# Mutating a nanobody against a Massilia lectin

The target is a lectin from Massilia sp. Root418, or possibly one domain of it.

Target sequence: MPLDRVNAAIGGGMREVPAELRPSPDCYIVSTESTPSVSYMFVAGVLKRIDVRQAGIRSDHGIAVGDPVAKVWRAYGRSVRAETDAYDPREQYLTVPSRDGRFGIRYETANGKIKSYYGGAWEQVQYTEGCL

Starting nanobody, numbered sequentially like the target: QVQLQESGGGLVQAGGSLRLSCAASGYTSSIRFNGWYRQAPGKEREFVAAITALGRIEYADSVKGRFTISRDNAKNTVYLQMNSLKPEDTAVYYCAAAERPGGPDFYWGQGTQVTVSS

A model of the two together, with the target as the first chain:
């Protein structure tokens, strides 16, 4: 879904990032002023990933920022792929692929709780450092 | 809050070199992206170089092979080594930092002037 269609669907408030400011020419991340802790990753002009960094917004299995890590394991079971956080070896990425493998959701941990999560296309869910 | 201060700008002849520094202070532990941008008079600010916390590096096409970005984490300082300078490189150079590479929320320095004479 292109940016203008996404922006219309959420009631506006996003703007296209000027190409002159992008370190990666085909990838950028935007948010709205009204919900700055929800962000949208566009690759080649198409929405590929949505990130959530605030409590009160639940994933497809009812998990929110601030929930205990154990809730991810209870919700997804053996489907969870755990790997060490790239920035903090005490923390994890808990990644769950869709049944057909084209999509996924990743939960990032901090101190026994979910710090953030993001869902989207399988490749973009693997981006450890955002658009770079 | 993060504060950034550039240094090392100045006047140099074409073909010369300068090394810019960007010292960071404040709550720097969440910074995952560092970059250099520049703005010539009457033009929009444009991307020059970036380095991420995991060491990924990007350059604008116009500076590839001439500029090198590096980071000293112990000093919380990012460098831009600028070689083979051209008059077209004349600009105010700004360092930038962000928590999210490719994201919208940048901290900016005050800028340092680089002037390349022919």
């Amino acid at each position: 879904m292109p940016l203008d269609r996404v922006n219309a669907a959420i009631g506006g408030g996003m703007r296209e990032v000027p190409a002159e400011l992008r370190p990666s020419p085909d990838c950028y991340i935007v948010s709205t002023e009204s919900t700055p802790s929800v962000s949208y990753m566009f690759v080649a002009g198409v929405l590929k990933r949505i990130d959530v960094r605030q409590a009160g917004i639940r994933s497809d299995h009812g998990i929110a920022v601030g929930d205990p890590v154990a809730k991810v394991w209870r919700a997804y079971g053996r489907s969870v792929r755990a790997e060490t956080d790239a920035y903090d070896p005490r923390e994890q990425y808990l990644t769950v692929p869709s049944r057909d493998g084209r999509f996924g959701i990743r939960y990032e941990t901090a101190n026994g709780k979910i710090k953030s999560y993001y869902g989207g296309a399988w490749e973009q869910v693997q981006y450890t450092e955002g658009c770079l | 809050q993060v504060q950034l201060q550039e240094s090392g700008g100045g006047l140099v002849q074409a073909g010369g070199s300068l090394r810019l520094s960007c010292a960071a202070s404040g709550y720097t532990s969440s910074i995952r992206f560092n970059g250099w941008y520049r703005q010539a008079p009457g033009k929009e600010r444009e991307f020059v170089a970036a380095i991420t916390a995991l060491g990924r590096i990007e350059y604008a096409d116009s500076v590839k092979g001439r500029f090198t970005i590096s980071r000293d984490n112990a000093k919380n300082t990012v460098y831009l080594q600028m070689n083979s300078l051209k008059p077209e490189d004349t600009a105010v150079y700004y360092c930038a930092a962000a928590e999210r590479p490719g994201g919208p929320d940048f901290y900016w320095g005050q800028g340092t002037q680089v002037t390349v004479s022919s």

All structures and binding changes described here are computed predictions, not measurements.

1. Predicted binding after A53M, R56Y and G102R is greatly reduced. In the starting binder, Ala53 and Arg56 of CDR2 hydrogen-bond to target Glu129 and Leu132 respectively, and Gly102 of CDR3 pairs its backbone with target Ile29. The variant has no reliable pose, so crowding by the larger methionine or arginine is only a possible explanation. The starting sequence remains the parent.

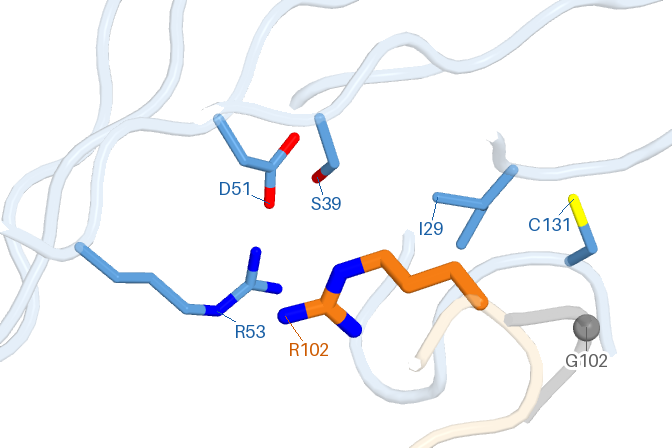
G102R, with the variant overlaid on the parent's pose, near target Ile29 and Cys131 (old side chain gray, new one orange, target residues blue). Each close-up shows one of several predicted models, with close polar atoms joined by dashes; the discussion ignores those that don't recur across predictions.

2. With S30D, R32S and L54R, the binder is predicted to bind far more loosely. In the parent, Ser30 of CDR1 has no steady contact, Arg32 lies against target Tyr87, and Leu54 of CDR2 against target Ala86, Tyr87 and Glu129. Shortening one partner of Tyr87 and charging another may disrupt this patch, although the model cannot place the variant.

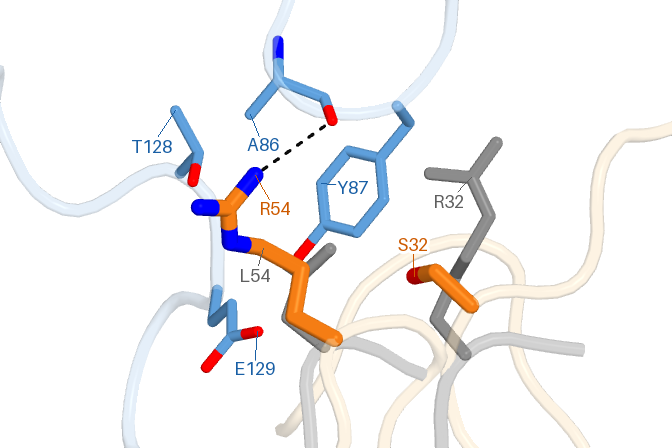
L54R and R32S near target Ala86, Tyr87 and Glu129.

3. The binder is changed by E58R and R100I, and the predicted result is stronger binding. In CDR2, Arg58 keeps the glutamate's contact with target Leu132 and adds a hydrogen bond to the backbone of target Pro23. In CDR3, Ile100 gives up a hydrogen bond to target Ser39 but rests against target Arg53, where Arg100 brought like charges together. Either the added bond or the relief of repulsion could explain the gain. This design becomes the parent sequence.

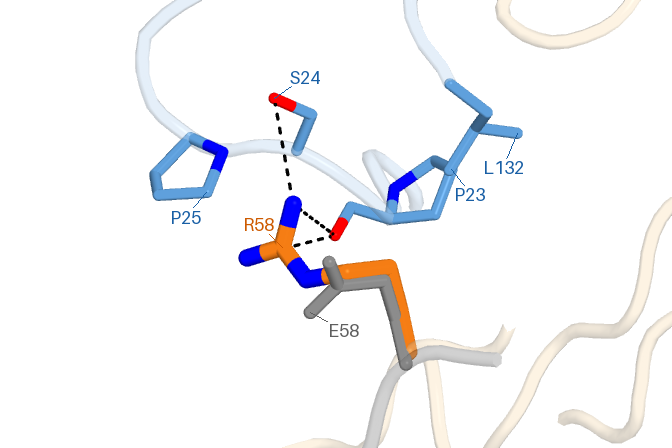
E58R near target Pro23 and Leu132.

4. Modelled binding after A53D and P104L falls sharply, and the parent is kept. Binder Ala53 sits against target Tyr87 with its backbone bonded to target Glu129, so an aspartate here could be repelled by that glutamate. Replacing Pro104, which touches target Glu16, may also loosen CDR3. No dependable pose emerges to distinguish these possibilities.

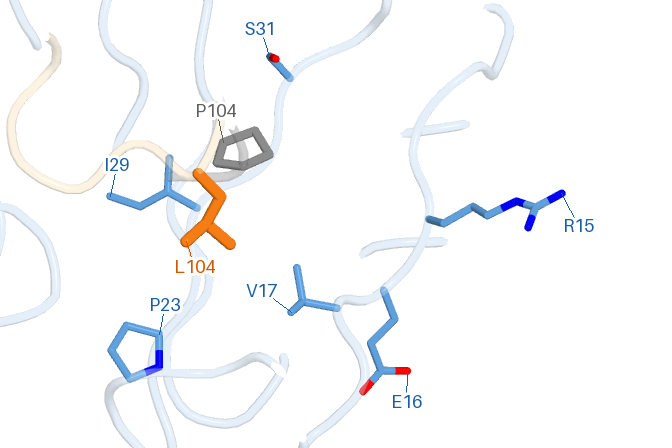
P104L near target Glu16, Val17 and Pro23.

5. Once R32S and P104F are introduced, the binder is expected to bind more loosely. Ser32 escapes the like charge of target Lys115, but loses target Tyr87 and only grazes target Glu129. Phe104 trades target Glu16 for Val17 and Pro23, while the backbone bond from binder Pro101 to target Cys131 disappears. The new aromatic contacts apparently do not repay the losses, and neither mutation is retained.

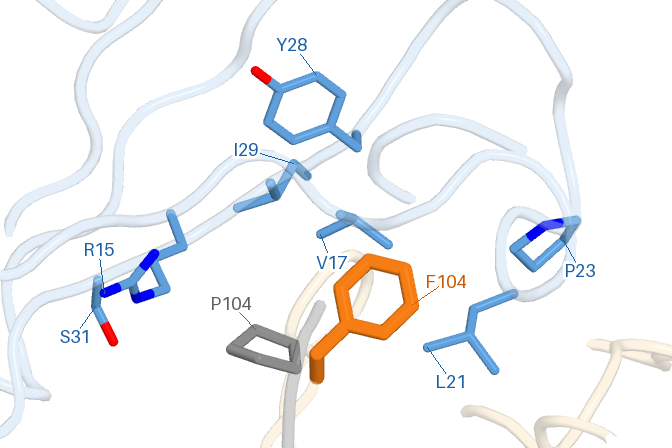
P104F near target Val17 and Pro23.

6. The next mutations are R32G and L54R, and a large impairment is predicted, with no trustworthy pose. Glycine removes the side chain that leaned on target Tyr87, and arginine replaces the hydrophobic leucine beside it. The resemblance to design 2 suggests that this ring needs nonpolar cover, though the two positions again change together.

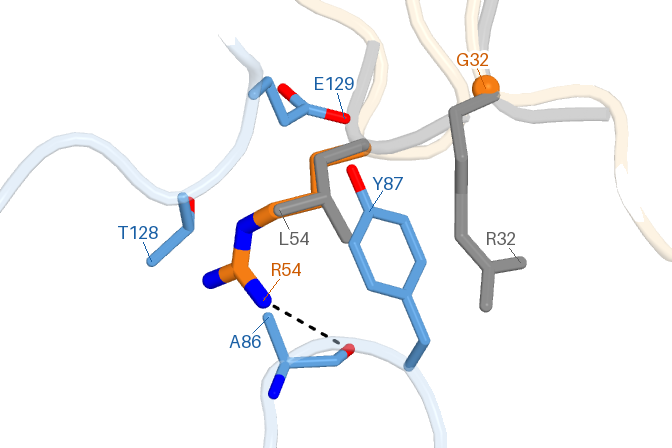
L54R and R32G near target Tyr87 and Glu129.

7. Computed binding after L54A, P101F and G102A is much weaker. Ala54 keeps its backbone bond to target Glu129 but loses the leucine's packing. Phe101 only brushes the target, whereas proline fitted against target Glu129 and Leu132 and bonded to Cys131. Ala102 touches target Pro23 but lacks the glycine's bond to target Ile29. Both loops appear to fit less closely, and the parent stands.

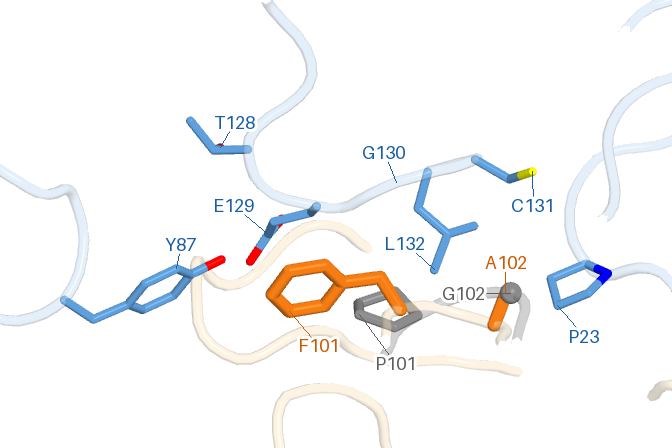
P101F and G102A near target Pro23, Glu129, Cys131 and Leu132.

8. With R32Y and R58F, the binder is predicted to hold the target far more loosely, and its position is uncertain. Phenylalanine cannot supply the side-chain hydrogen bond that Arg58 donates to the backbone of target Pro23. A rigid tyrosine may also fit against target Tyr87 less readily than flexible Arg32. Both mutations are discarded.

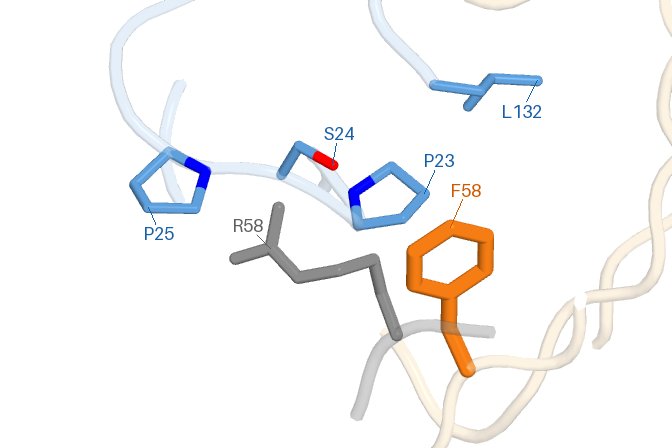
R58F near target Pro23 and Leu132.

9. The binder receives L54F and P101L, and what follows is a steep predicted loss. In the parent, Leu54 and Pro101 both contact target Glu129, from CDR2 and CDR3 respectively. The replacements remain hydrophobic, so shape or loop geometry may matter here, but there is no convincing pose to confirm this.

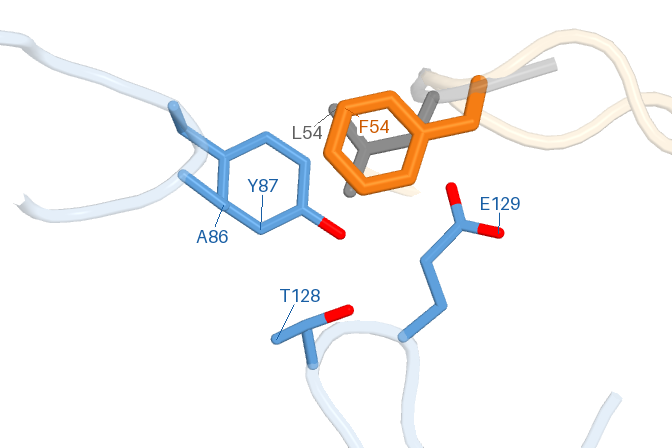
L54F near target Ala86, Tyr87 and Glu129.

10. Predicted binding after R32K and F33Y is improved. Both CDR1 mutations are conservative. Lys32 still lies against target Tyr87, without the arginine's close approach to target Lys115, and Tyr33 keeps the phenylalanine's contacts with target Pro23 and Leu132. Reduced repulsion may help, but the contacts explain the gain only partly, since binder residues 101 and 102 lose their backbone bonds to target Cys131 and Ile29. This is the new parent sequence.

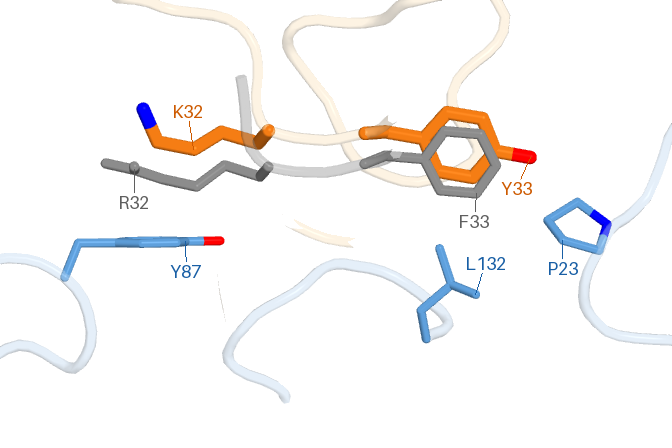
F33Y and R32K near target Pro23, Tyr87 and Leu132.

11. Once I57T and G102D are made, the binder is expected to bind less tightly. Position 57 in CDR2 has no steady target contact with either residue. Gly102 only skims target Pro23 and Leu132, whereas Asp102 packs and hydrogen-bonds with target Ile29 and Cys131. These added contacts do not explain the decline, and the parent is unchanged.

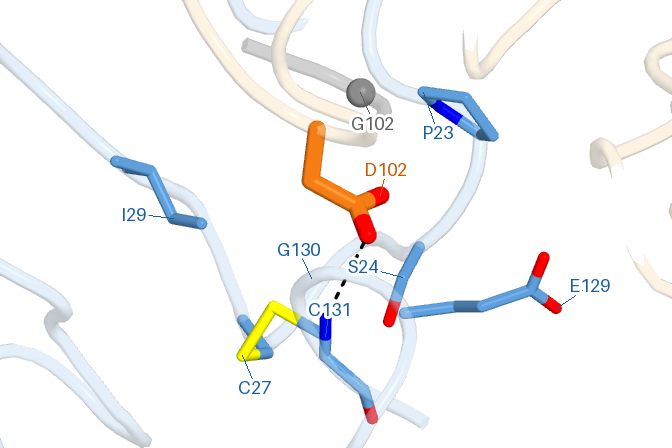
G102D near target Ile29 and Cys131.

12. The binder is altered by N34T, G102D and D105T, and the model predicts an enhancement. Position 34 makes no steady contact before or after, and Thr105 loses the aspartate's faint touch on target Ser31. This time Asp102 settles against target Pro23 and Leu132. Binder Arg58 gains packing on Pro23 and a bond to the Leu132 backbone, and framework Glu46 reaches target Glu20, although Tyr37 loses its bond to target Leu21. Given design 11, the effect of Asp102 seems to depend on the accompanying mutations. All three enter the parent sequence.

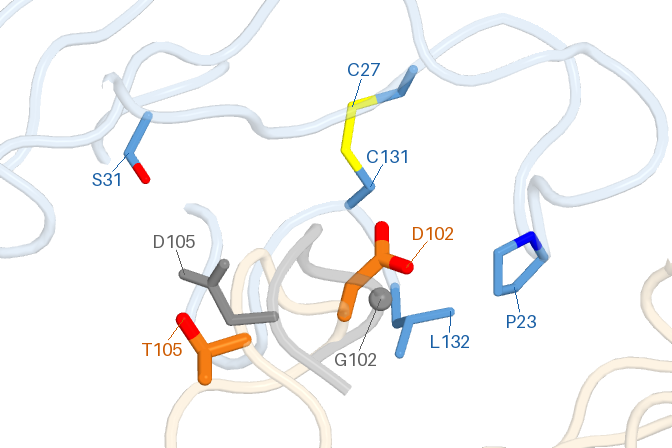
G102D and D105T near target Pro23, Ser31 and Leu132.

13. Modelled binding after T52V and L54F is severely reduced, with no settled pose. Thr52 of CDR2 hydrogen-bonds to target Glu129 and touches target Leu132. Valine has a similar shape but no hydroxyl, so it could leave the carboxylate short of a partner. Phe54 also appears in design 9, however, and may account for the loss itself.

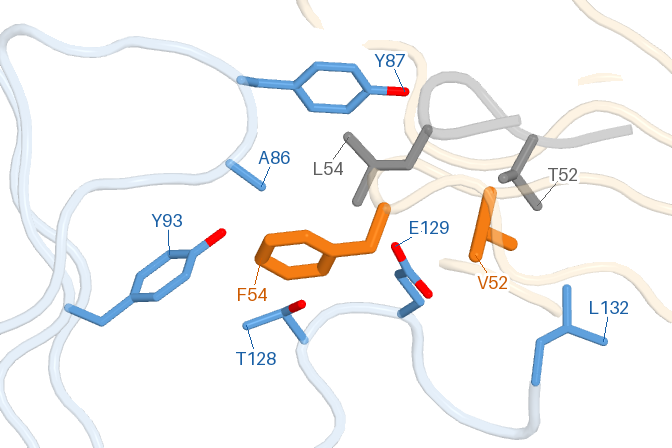
L54F and T52V near target Tyr87, Glu129 and Leu132.

14. With A53T, D102E and P104R, the binder is predicted to bind much less tightly. Thr53 still touches target Tyr87, and Glu102 still meets target Pro23 and Leu132. Arg104 exchanges the proline's packing on target Ile29 and Val30 for hydrogen bonds to target Ser31 and the Pro36 backbone. Exposed polar bonds may be poor compensation for nonpolar contact, but the cause is not isolated. The parent is retained.

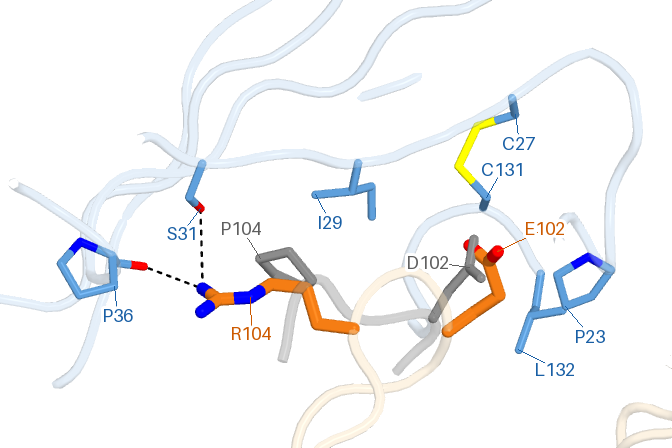
D102E and P104R near target Pro23, Ile29, Ser31 and Pro36.

15. The mutations Y33K, A53G and D102T are made, and a large loss of binding is predicted. Lysine puts a charge where the Tyr33 ring covered target Pro23 and Leu132, and threonine alters another partner of that pair. Glycine removes the methyl group facing target Tyr87. Both patches may suffer, though the variant cannot be placed with confidence.

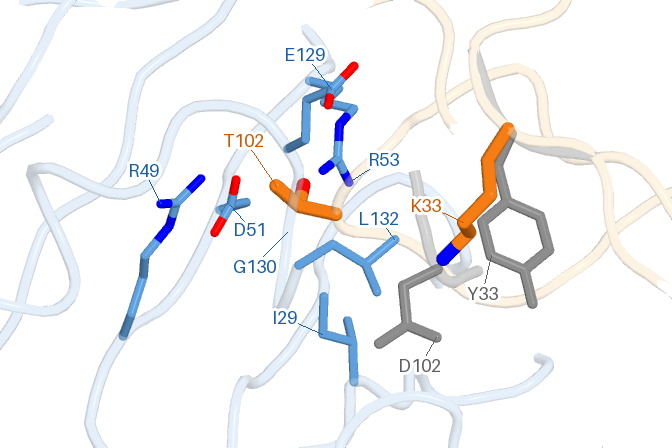
D102T and Y33K, with the variant overlaid on the parent's pose, shown with target Ile29, Glu129 and Leu132.

16. Computed binding after P101S and P104L drops greatly. Ser101 keeps contact with target Glu129, but Leu104 leaves target Ile29 and Val30 and makes only glancing contacts. Binder Asp102 loses target Pro23 and Leu132, and Arg56 loses its bond to target Thr128. Proline restricts the backbone, so these two residues may hold CDR3 in shape. Both stay in the parent.

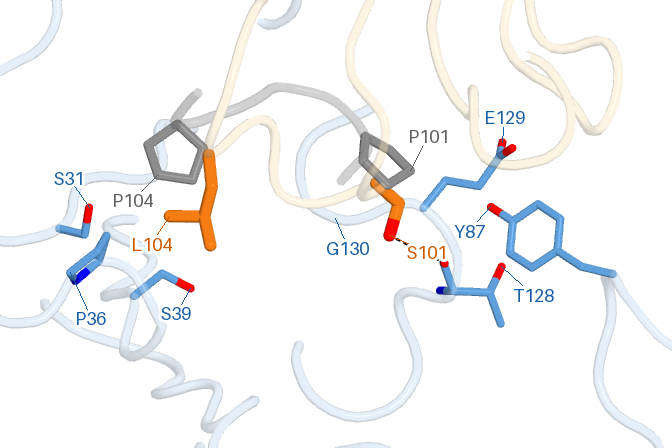
P104L and P101S near target Ser31, Ser39 and Glu129.

17. Once K32R, R58E and D102G are introduced, the binder is expected to bind far more loosely. All three restore starting residues. Arg32 again approaches target Lys115, Glu58 touches target Leu132 without bonding to its backbone or reaching Pro23, and Gly102 makes only light contact. Binder Tyr37 and Arg56 regain backbone partners on the target, but apparently cannot compensate. The reversions are not kept.

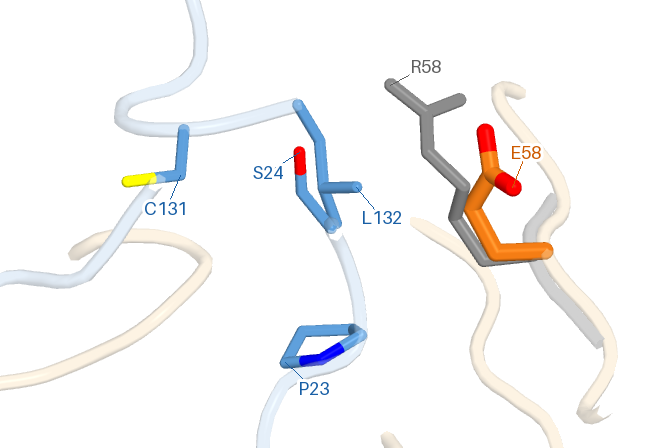
R58E near target Pro23 and Leu132.

The best design is design 12, which carries R32K, F33Y, N34T, E58R, R100I, G102D and D105T. It is predicted to bind far better than the starting nanobody, with a confidently modelled interface.

Final sequence: QVQLQESGGGLVQAGGSLRLSCAASGYTSSIKYTGWYRQAPGKEREFVAAITALGRIRYADSVKGRFTISRDNAKNTVYLQMNSLKPEDTAVYYCAAAEIPDGPTFYWGQGTQVTVSS

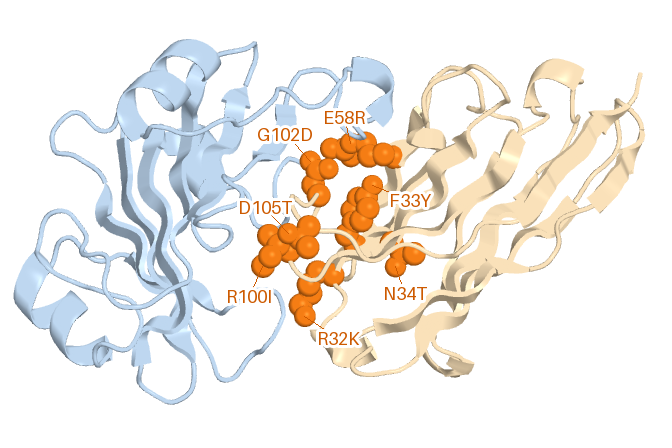
The final complex, with the target pale blue, the binder pale orange and side chains that differ from the start as orange spheres.

The predictions favor a binder that covers two loop patches on this target, although no mutation is tested alone. Target Pro23 and Leu132 suit an aromatic ring at binder position 33, an arginine at 58 that can donate a backbone-directed hydrogen bond and, in the final setting, aspartate at 102. Target Tyr87 suits the long, flexible Lys32, the small Ala53 and the hydrophobic Leu54. Neighboring target Glu129 takes polar partners: the Thr52 hydroxyl, the Leu54 backbone and a salt bridge from Arg56. Framework Tyr37, Arg45, Glu46 and Phe47 cover target residues 20 to 23, while CDR3 offers uncharged Ile100 to target Arg53.

The predictions argue against placing arginine close to target Arg53 or Lys115. They also discourage replacing binder Ala53, Leu54, Pro101 or Pro104, since every design that does so is modelled to bind more weakly than its parent.